User: Here is the target, a peptidase S24/S26A/S26B/S26C domain-containing protein from Hyphomicrobiales: MPKGLNKQRMYSPDPPDPRFPGPAQFDLIVEGSSLDKFAREGARLRCIDVDLNNAEILNGDVVVIERCKGGEIELLGKRALRQGEALELWSESTNDFWREPVIRYDRLESRREDLRIIAKILYAY

And the starting nanobody: QVKLQQSGGGLVQPGGSLRLSCAASESLRSFSAAGWYRQAPGNQRELVATISRLDFTYYADSVKGRFTISRDNAKNTVYLQMNNLEPGDTAVYYCNLRARGVFGPSEDYWGQGTQVTVSS

Co-folded model of the target and the binder:
């Protein structure tokens, strides 16, 4: 079973990157090929919690989404592209398992329960 | 309409403790963050603590180490545990839920307020 990002394997940076807002920076580890167009398996992803920092999602950002499906919560990395009044979320994987229809995130869906943007991925290292 | 019902305040001696609760009429999962603010007479409302959907927390410097924000998603309730209270903590405390917009402004929802009084 291909793996997405693992919510239980979030790491505190030591120290936080001073180029970005300090509160709620964290690292995730890429597992498998779910983000292989962006980062290799095992790479660390420096992330920032968008809700604590009120971060704006810009065109071309790579984001972490939390998706609730069948009572299970999964984390996925997606490329965010702006399209008018919507944000399109694209898979950054060459693996067909992770290819899925483009997800549209309308600006009026700020309280959507099944899918949420929770962080920006600042870089891989 | 989102409704936030607060409970827990009151009068306490310096060094004492109180636990504030804030029950939401809707699932907390539909909001991006929860927080507690306070307002003393003659002052502007100030942020005390906030907790993100991922359980990252922020505290004002004046309360760090003494206050703890938490939430119980099953009960749709946000808590503020206040320990080692000081007279300067006297204020009306408000809970807040925030729905962050992707391209638009955030929306804030407020509880009715709860008086906390710390005096000898």
């Amino acid at each position: 079973m291909p793996k997405g990002l693992n919510k239980q394997r979030m790491y505190s940076p030591d120290p936080p990157d001073p180029r970005f807002p300090g509160p709620a920076q964290f690292d995730l580890i890429v597992e498998g090929s779910s983000l292989d167009k962006f980062a290799r398996e095992g790479a660390r992803l420096r992330c920032i919690d968008v809700d604590l920092n009120n971060a704006e999602i810009l065109n071309g950002d790579v984001v972490v989404i939390e998706r609730c499906k069948g009572g299970e919560i999964e984390l996925l990395g997606k490329r965010a592209l702006r399209q008018g009044e919507a944000l399109e979320l694209w898979s950054e994987s060459t693996n067909d398992f992770w290819r899925e229809p483009v997800i549209r995130y309308d600006r009026l869906e700020s309280r959507r329960e099944d899918l949420r943007i929770i962080a920006k991925i600042l870089y891989a290292y | 309409q989102v409704k936030l019902q607060q409970s827990g305040g009151g009068l306490v001696q310096p060094g004492g403790s109180l636990r504030l609760s804030c029950a939401a009429s809707e699932s907390l999962r539909s909001f991006s963050a929860a927080g507690w603010y306070r307002q003393a007479p003659g002052n502007q409302r100030e942020l005390v603590a906030t907790i993100s959907r991922l359980d990252f927390t922020y505290y004002a410097d004046s309360v760090k180490g003494r206050f703890t924000i938490s939430r119980d998603n099953a009960k749709n309730t946000v808590y503020l545990q206040m320990n080692n209270l000081e007279p300067g903590d006297t204020a009306v405390y408000y809970c807040n839920l925030r729905a962050r917009g992707v391209f638009g402004p955030s929306e804030d929802y407020w509880g009715q307020g709860t008086q906390v009084t710390v005096s000898s």

Where do they meet?

Model: Numbering each chain sequentially, the binder's CDR1 faces target Arg111 and Arg116, CDR2 faces Phe26, Asp49 and Ile118, and CDR3 reaches Asp51 and Tyr105. All structures and binding effects here are computed, not measured, and may be mistaken.

User: Does Ser30→Tyr/Arg100→His make the binder stick better?

Model: No, predicted binding is far worse. Ser30 rests against target Arg111 and Glu113, and Arg100 forms a salt bridge with target Asp51. The variant has no reliable pose, so the cause is unclear.

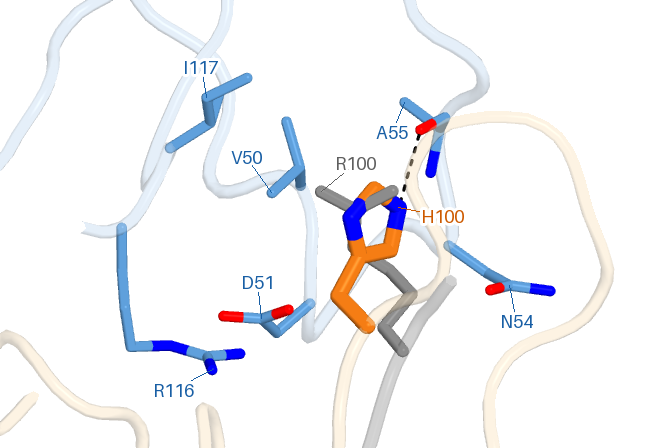
Arg100→His near target Asp51 and Asn54, with the old side chain gray, the new one orange and target residues blue. These views use one predicted model apiece and draw its polar contacts as dashes; the text goes by what most predictions agree on, which may be fewer bonds.

User: Suppose Ser52→Asn/Pro105→Met were present. Would the binder be poorer?

Model: No, it is predicted to be better, and becomes the incumbent. Ser52 hydrogen-bonds to target Asp49, which Asn only grazes; position 105 makes no lasting contact either way. The pose shifts: binder Ser32 gains a hydrogen bond to target Asp51, and Ala33 meets target Leu52. Neither replacement can be credited alone.

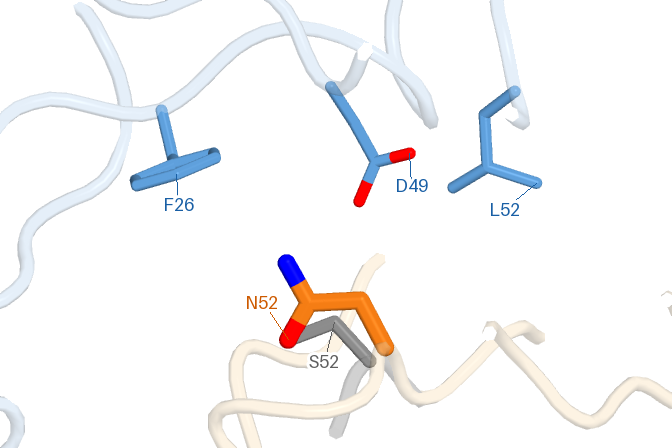
Ser52→Asn near target Phe26, Asp49 and Leu52, with the old binder laid onto the new pose.

User: Is complex formation favoured by Arg100→Gly/Asp108→Asn?

Model: Favoured, in the prediction, and both are carried forward. Gly100 trades arginine's salt bridge with target Asp51 for a backbone hydrogen bond, while position 108 stays without steady contact. Binder Glu26 gains a salt bridge with target Arg111. Perhaps glycine lets CDR3 settle closer, though the pair is not separated.

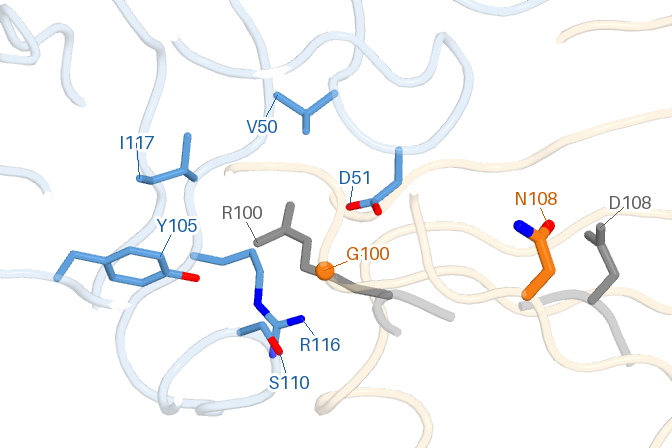
Arg100→Gly/Asp108→Asn, with target Asp51 and Tyr105.

User: Can Ala33→Val out-bind the incumbent?

Model: No, it is predicted to fall short. Both side chains touch target Leu52, but binder Asn52 loses the hydrogen bond it now makes to target Asp49. Valine's branching probably crowds a snug spot.

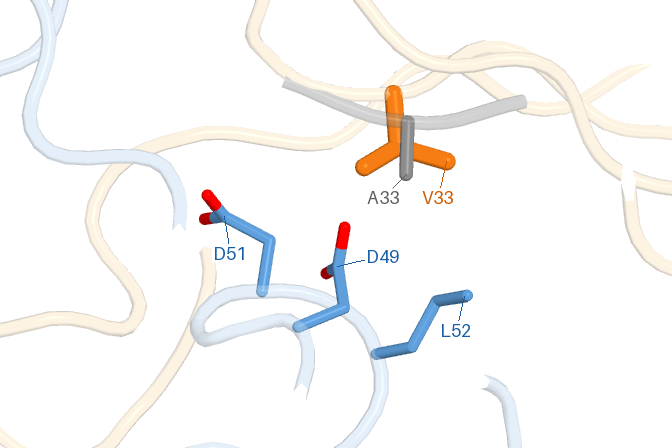
Ala33→Val beside target Asp49, Asp51 and Leu52.

User: Does Tyr58→Ile/Ala99→Arg improve binding?

Model: No, modelled binding is much worse. Tyr58 covers target Gly22 and Pro23, whereas Ile meets Pro23 and Ala24. Arg99 puts positive charge beside target Arg111, where alanine simply nestles, and binder Glu26 loses its bridge there, although Glu107 gains one. Repulsion may contribute.

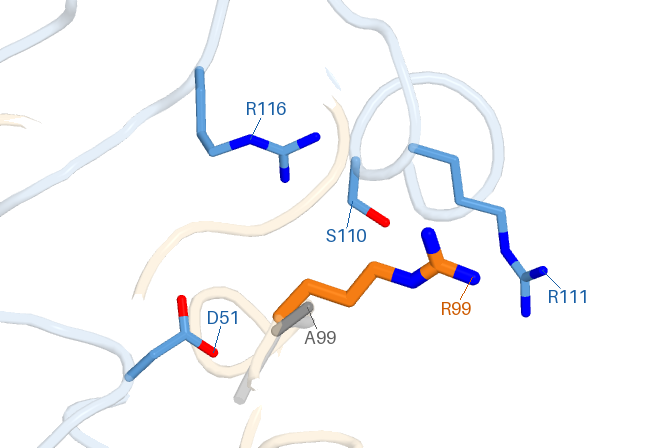
Ala99→Arg near target Ser110 and Arg111.

User: Would Tyr58→Arg alone make a poorer binder?

Model: Yes, a far poorer one is predicted. Arginine hydrogen-bonds to the target backbone at Pro23 and Gln25, but leaves Gly22, and binder Arg53 loses contacts elsewhere. A flat aromatic ring probably suits this glycine-proline surface better than a flexible charged chain.

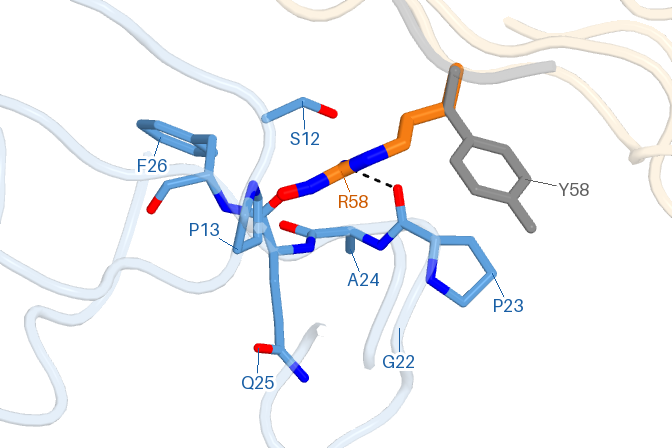
Tyr58→Arg beside target Gly22, Pro23 and Gln25.

User: Is the complex favoured or disfavoured by Ser30→Glu/Asn52→Arg?

Model: Strongly disfavoured, by prediction. The incumbent's Ser30 bonds through its backbone to target Arg116, and Asn52 bonds to target Asp49. The new charges look complementary, yet no dependable pose emerges; the longer side chains may not fit.

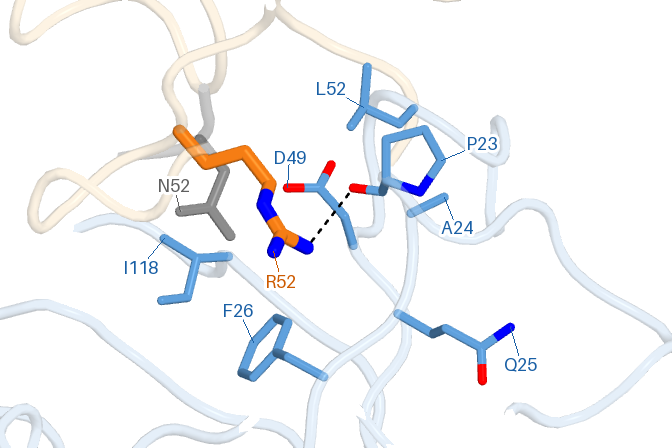
Asn52→Arg near target Phe26, Asp49 and Leu52.

User: Can Phe56→Leu/Arg98→Ser beat the incumbent?

Model: No, its predicted binding falls far short. Leu56 keeps target Met10 and Phe26 but misses Tyr11 and Ser12, which phenylalanine reaches. Ser98 hardly reaches target Asp51, whose backbone arginine hydrogen-bonds. Either shrinkage could be costly.

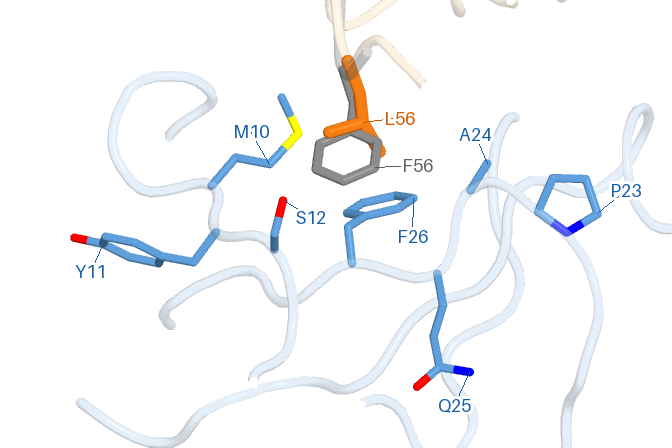
Phe56→Leu among target Met10, Tyr11, Ser12 and Phe26.

User: Does Phe56→Arg/Phe103→Gly tighten binding?

Model: No, it is expected to weaken greatly, and the pose moves. Arg56 abandons the target's Met10 patch for a salt bridge with Asp49. Gly103 gives up phenylalanine's broad contact around target Leu87, Tyr105 and Arg107. One new bridge apparently cannot repay two lost rings.

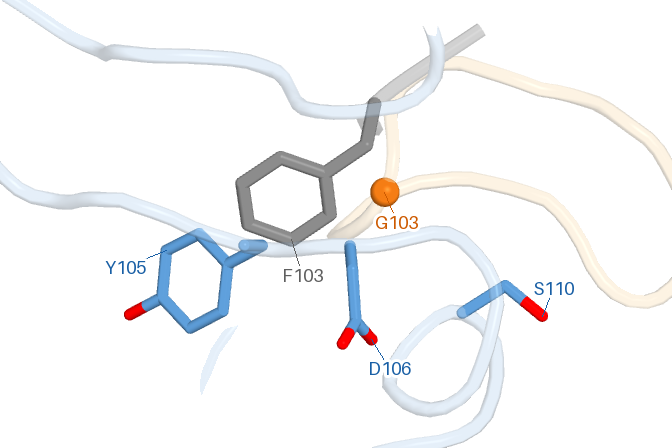
Phe103→Gly near target Tyr105 and Asp106, with the old binder laid onto the new pose.

User: Suppose Thr50→Ile/Leu54→Gly were present. Would binding suffer?

Model: Yes, the prediction is poorer. Ile50 touches target Leu52 as threonine does, but Gly54 vacates the hydrophobic patch of target Met10, Phe26, Leu75 and Ile118, and the pose shifts. That lost packing is the likelier cause.

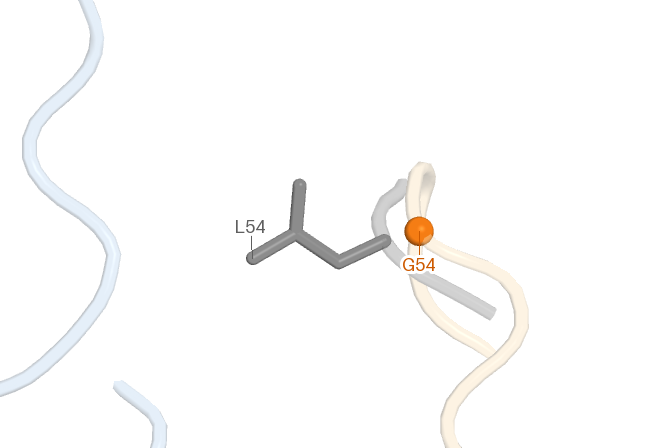
Leu54→Gly, with the old binder laid onto the new pose and no target residue near enough to draw.

User: Does Arg53→Pro/Ser106→Asn favour the complex?

Model: No, it is predicted to be heavily disfavoured. Pro53 still touches target Arg116 and Ile118, but lacks arginine's salt bridge to Glu66 and hydrogen bond to the Glu113 backbone. Asn106 loses serine's hydrogen bonds to target Asp51 and Asn54. Both losses could matter.

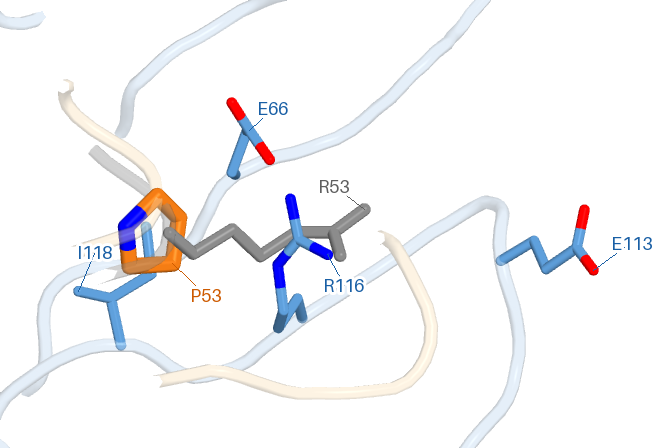
Arg53→Pro near target Glu66, Glu113, Arg116 and Ile118.

User: Can Gly101→Phe/Ser106→His outdo the incumbent?

Model: No, computed binding is far weaker. Phe101 touches target Ser110 but forfeits glycine's backbone bond to Asp51. His106 still bonds to target Asp51, yet only leans on Asn54. This stretch of CDR3 seems to need small residues.

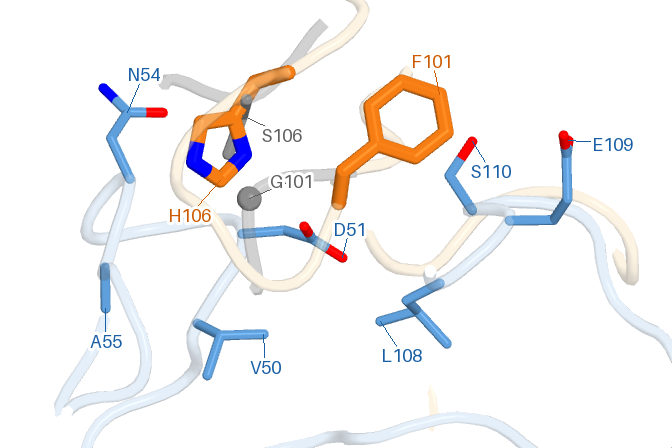
Gly101→Phe/Ser106→His near target Asp51, Asn54 and Ser110.

User: Does Ser32→Gly help the binder stick?

Model: Yes, predicted binding improves, making this the incumbent. Serine's hydrogen bond to target Asp51 disappears, and glycine only brushes it, while binder Ser30 gains contact with target Glu113 and Val102 with target Val50. Extra room or flexibility may help, but the contacts don't fully explain it.

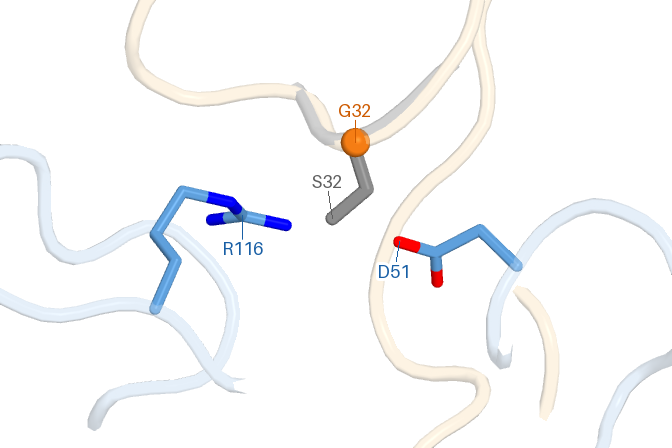
Ser32→Gly near target Asp51 and Arg116.

User: Would Tyr58→Arg/Gly104→Ala make it poorer?

Model: Yes, much poorer in the model. Arg58 again swaps ring packing for hydrogen bonds to the target backbone, here at Gly22 and Gln25. Ala104 meets target Glu56, which glycine skims. Given its earlier step, arginine is the main suspect.

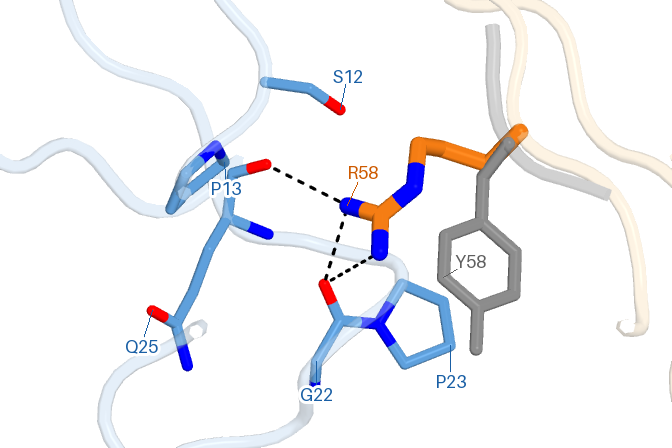
Tyr58→Arg beside target Gly22, Pro23 and Gln25.

User: Is complex formation favoured by Ser30→Asn/Leu54→Asp?

Model: It is sharply disfavoured in the prediction, with a shifted pose. Asn30 loses serine's hold on target Glu113 and Arg116. Asp54 leaves the hydrophobic patch, pairing with target Arg116 but approaching the like-charged Glu66. As with glycine, leucine's packing is probably missed.

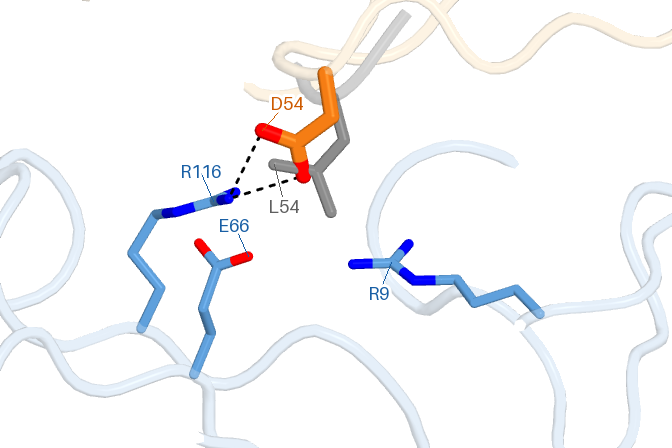
Leu54→Asp near target Glu66 and Arg116, with the old binder laid onto the new pose.

User: Can Asn52→His/Val102→Phe out-bind the incumbent?

Model: No, it is predicted to trail badly, with no trustworthy pose. Asn52 bonds to target Asp49, while Val102 tucks among target Val50, Ile57, Tyr105 and Ile117, pairing backbones with Ile57. Either new ring may be too bulky.

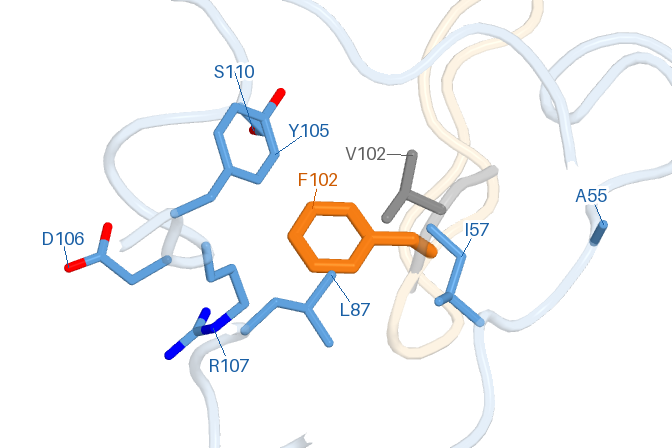
Val102→Phe near target Ile57, Leu87 and Tyr105.

User: Which design comes out best?

Model: The one carrying Ser32→Gly/Ser52→Asn/Arg100→Gly/Pro105→Met/Asp108→Asn, with a confidently modelled interface and far better predicted binding than the start: QVKLQQSGGGLVQPGGSLRLSCAASESLRSFGAAGWYRQAPGNQRELVATINRLDFTYYADSVKGRFTISRDNAKNTVYLQMNNLEPGDTAVYYCNLRAGGVFGMSENYWGQGTQVTVSS

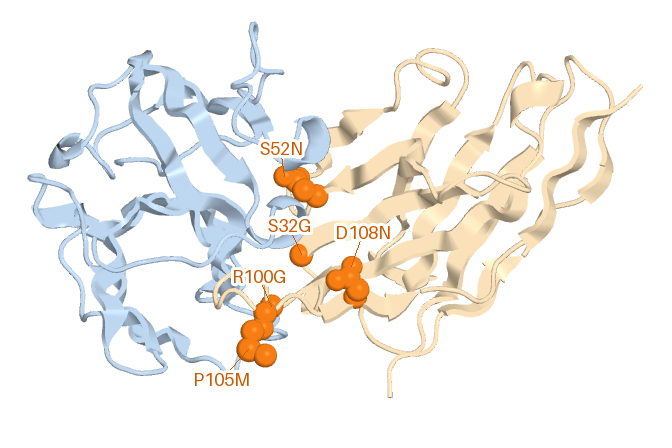
The whole final complex, target pale blue and binder pale orange, with side chains that differ from the start as orange spheres.

User: What does this target want from a binder?

Model: The predictions favour hydrophobic side chains on its nonpolar patches: binder Leu54 and Phe56 around target Met10 and Phe26, Tyr58 over target Pro23, and Val102 and Phe103 by target Tyr105. Around these, they favour matched polar partners: binder Glu26 and Glu107 for target Arg111, Arg53 for target Glu66, and Asn52 for target Asp49.

Near target Asp51 and Leu52, they favour small binder residues: glycine at 32, 100 and 101, alanine at 33, and serine at 106. They disfavour enlarging binder positions 30 and 33, adding positive charge beside target Arg111, and trading hydrophobic packing for charged contacts. The evidence is firmest at 32, 33 and 58, the positions changed singly.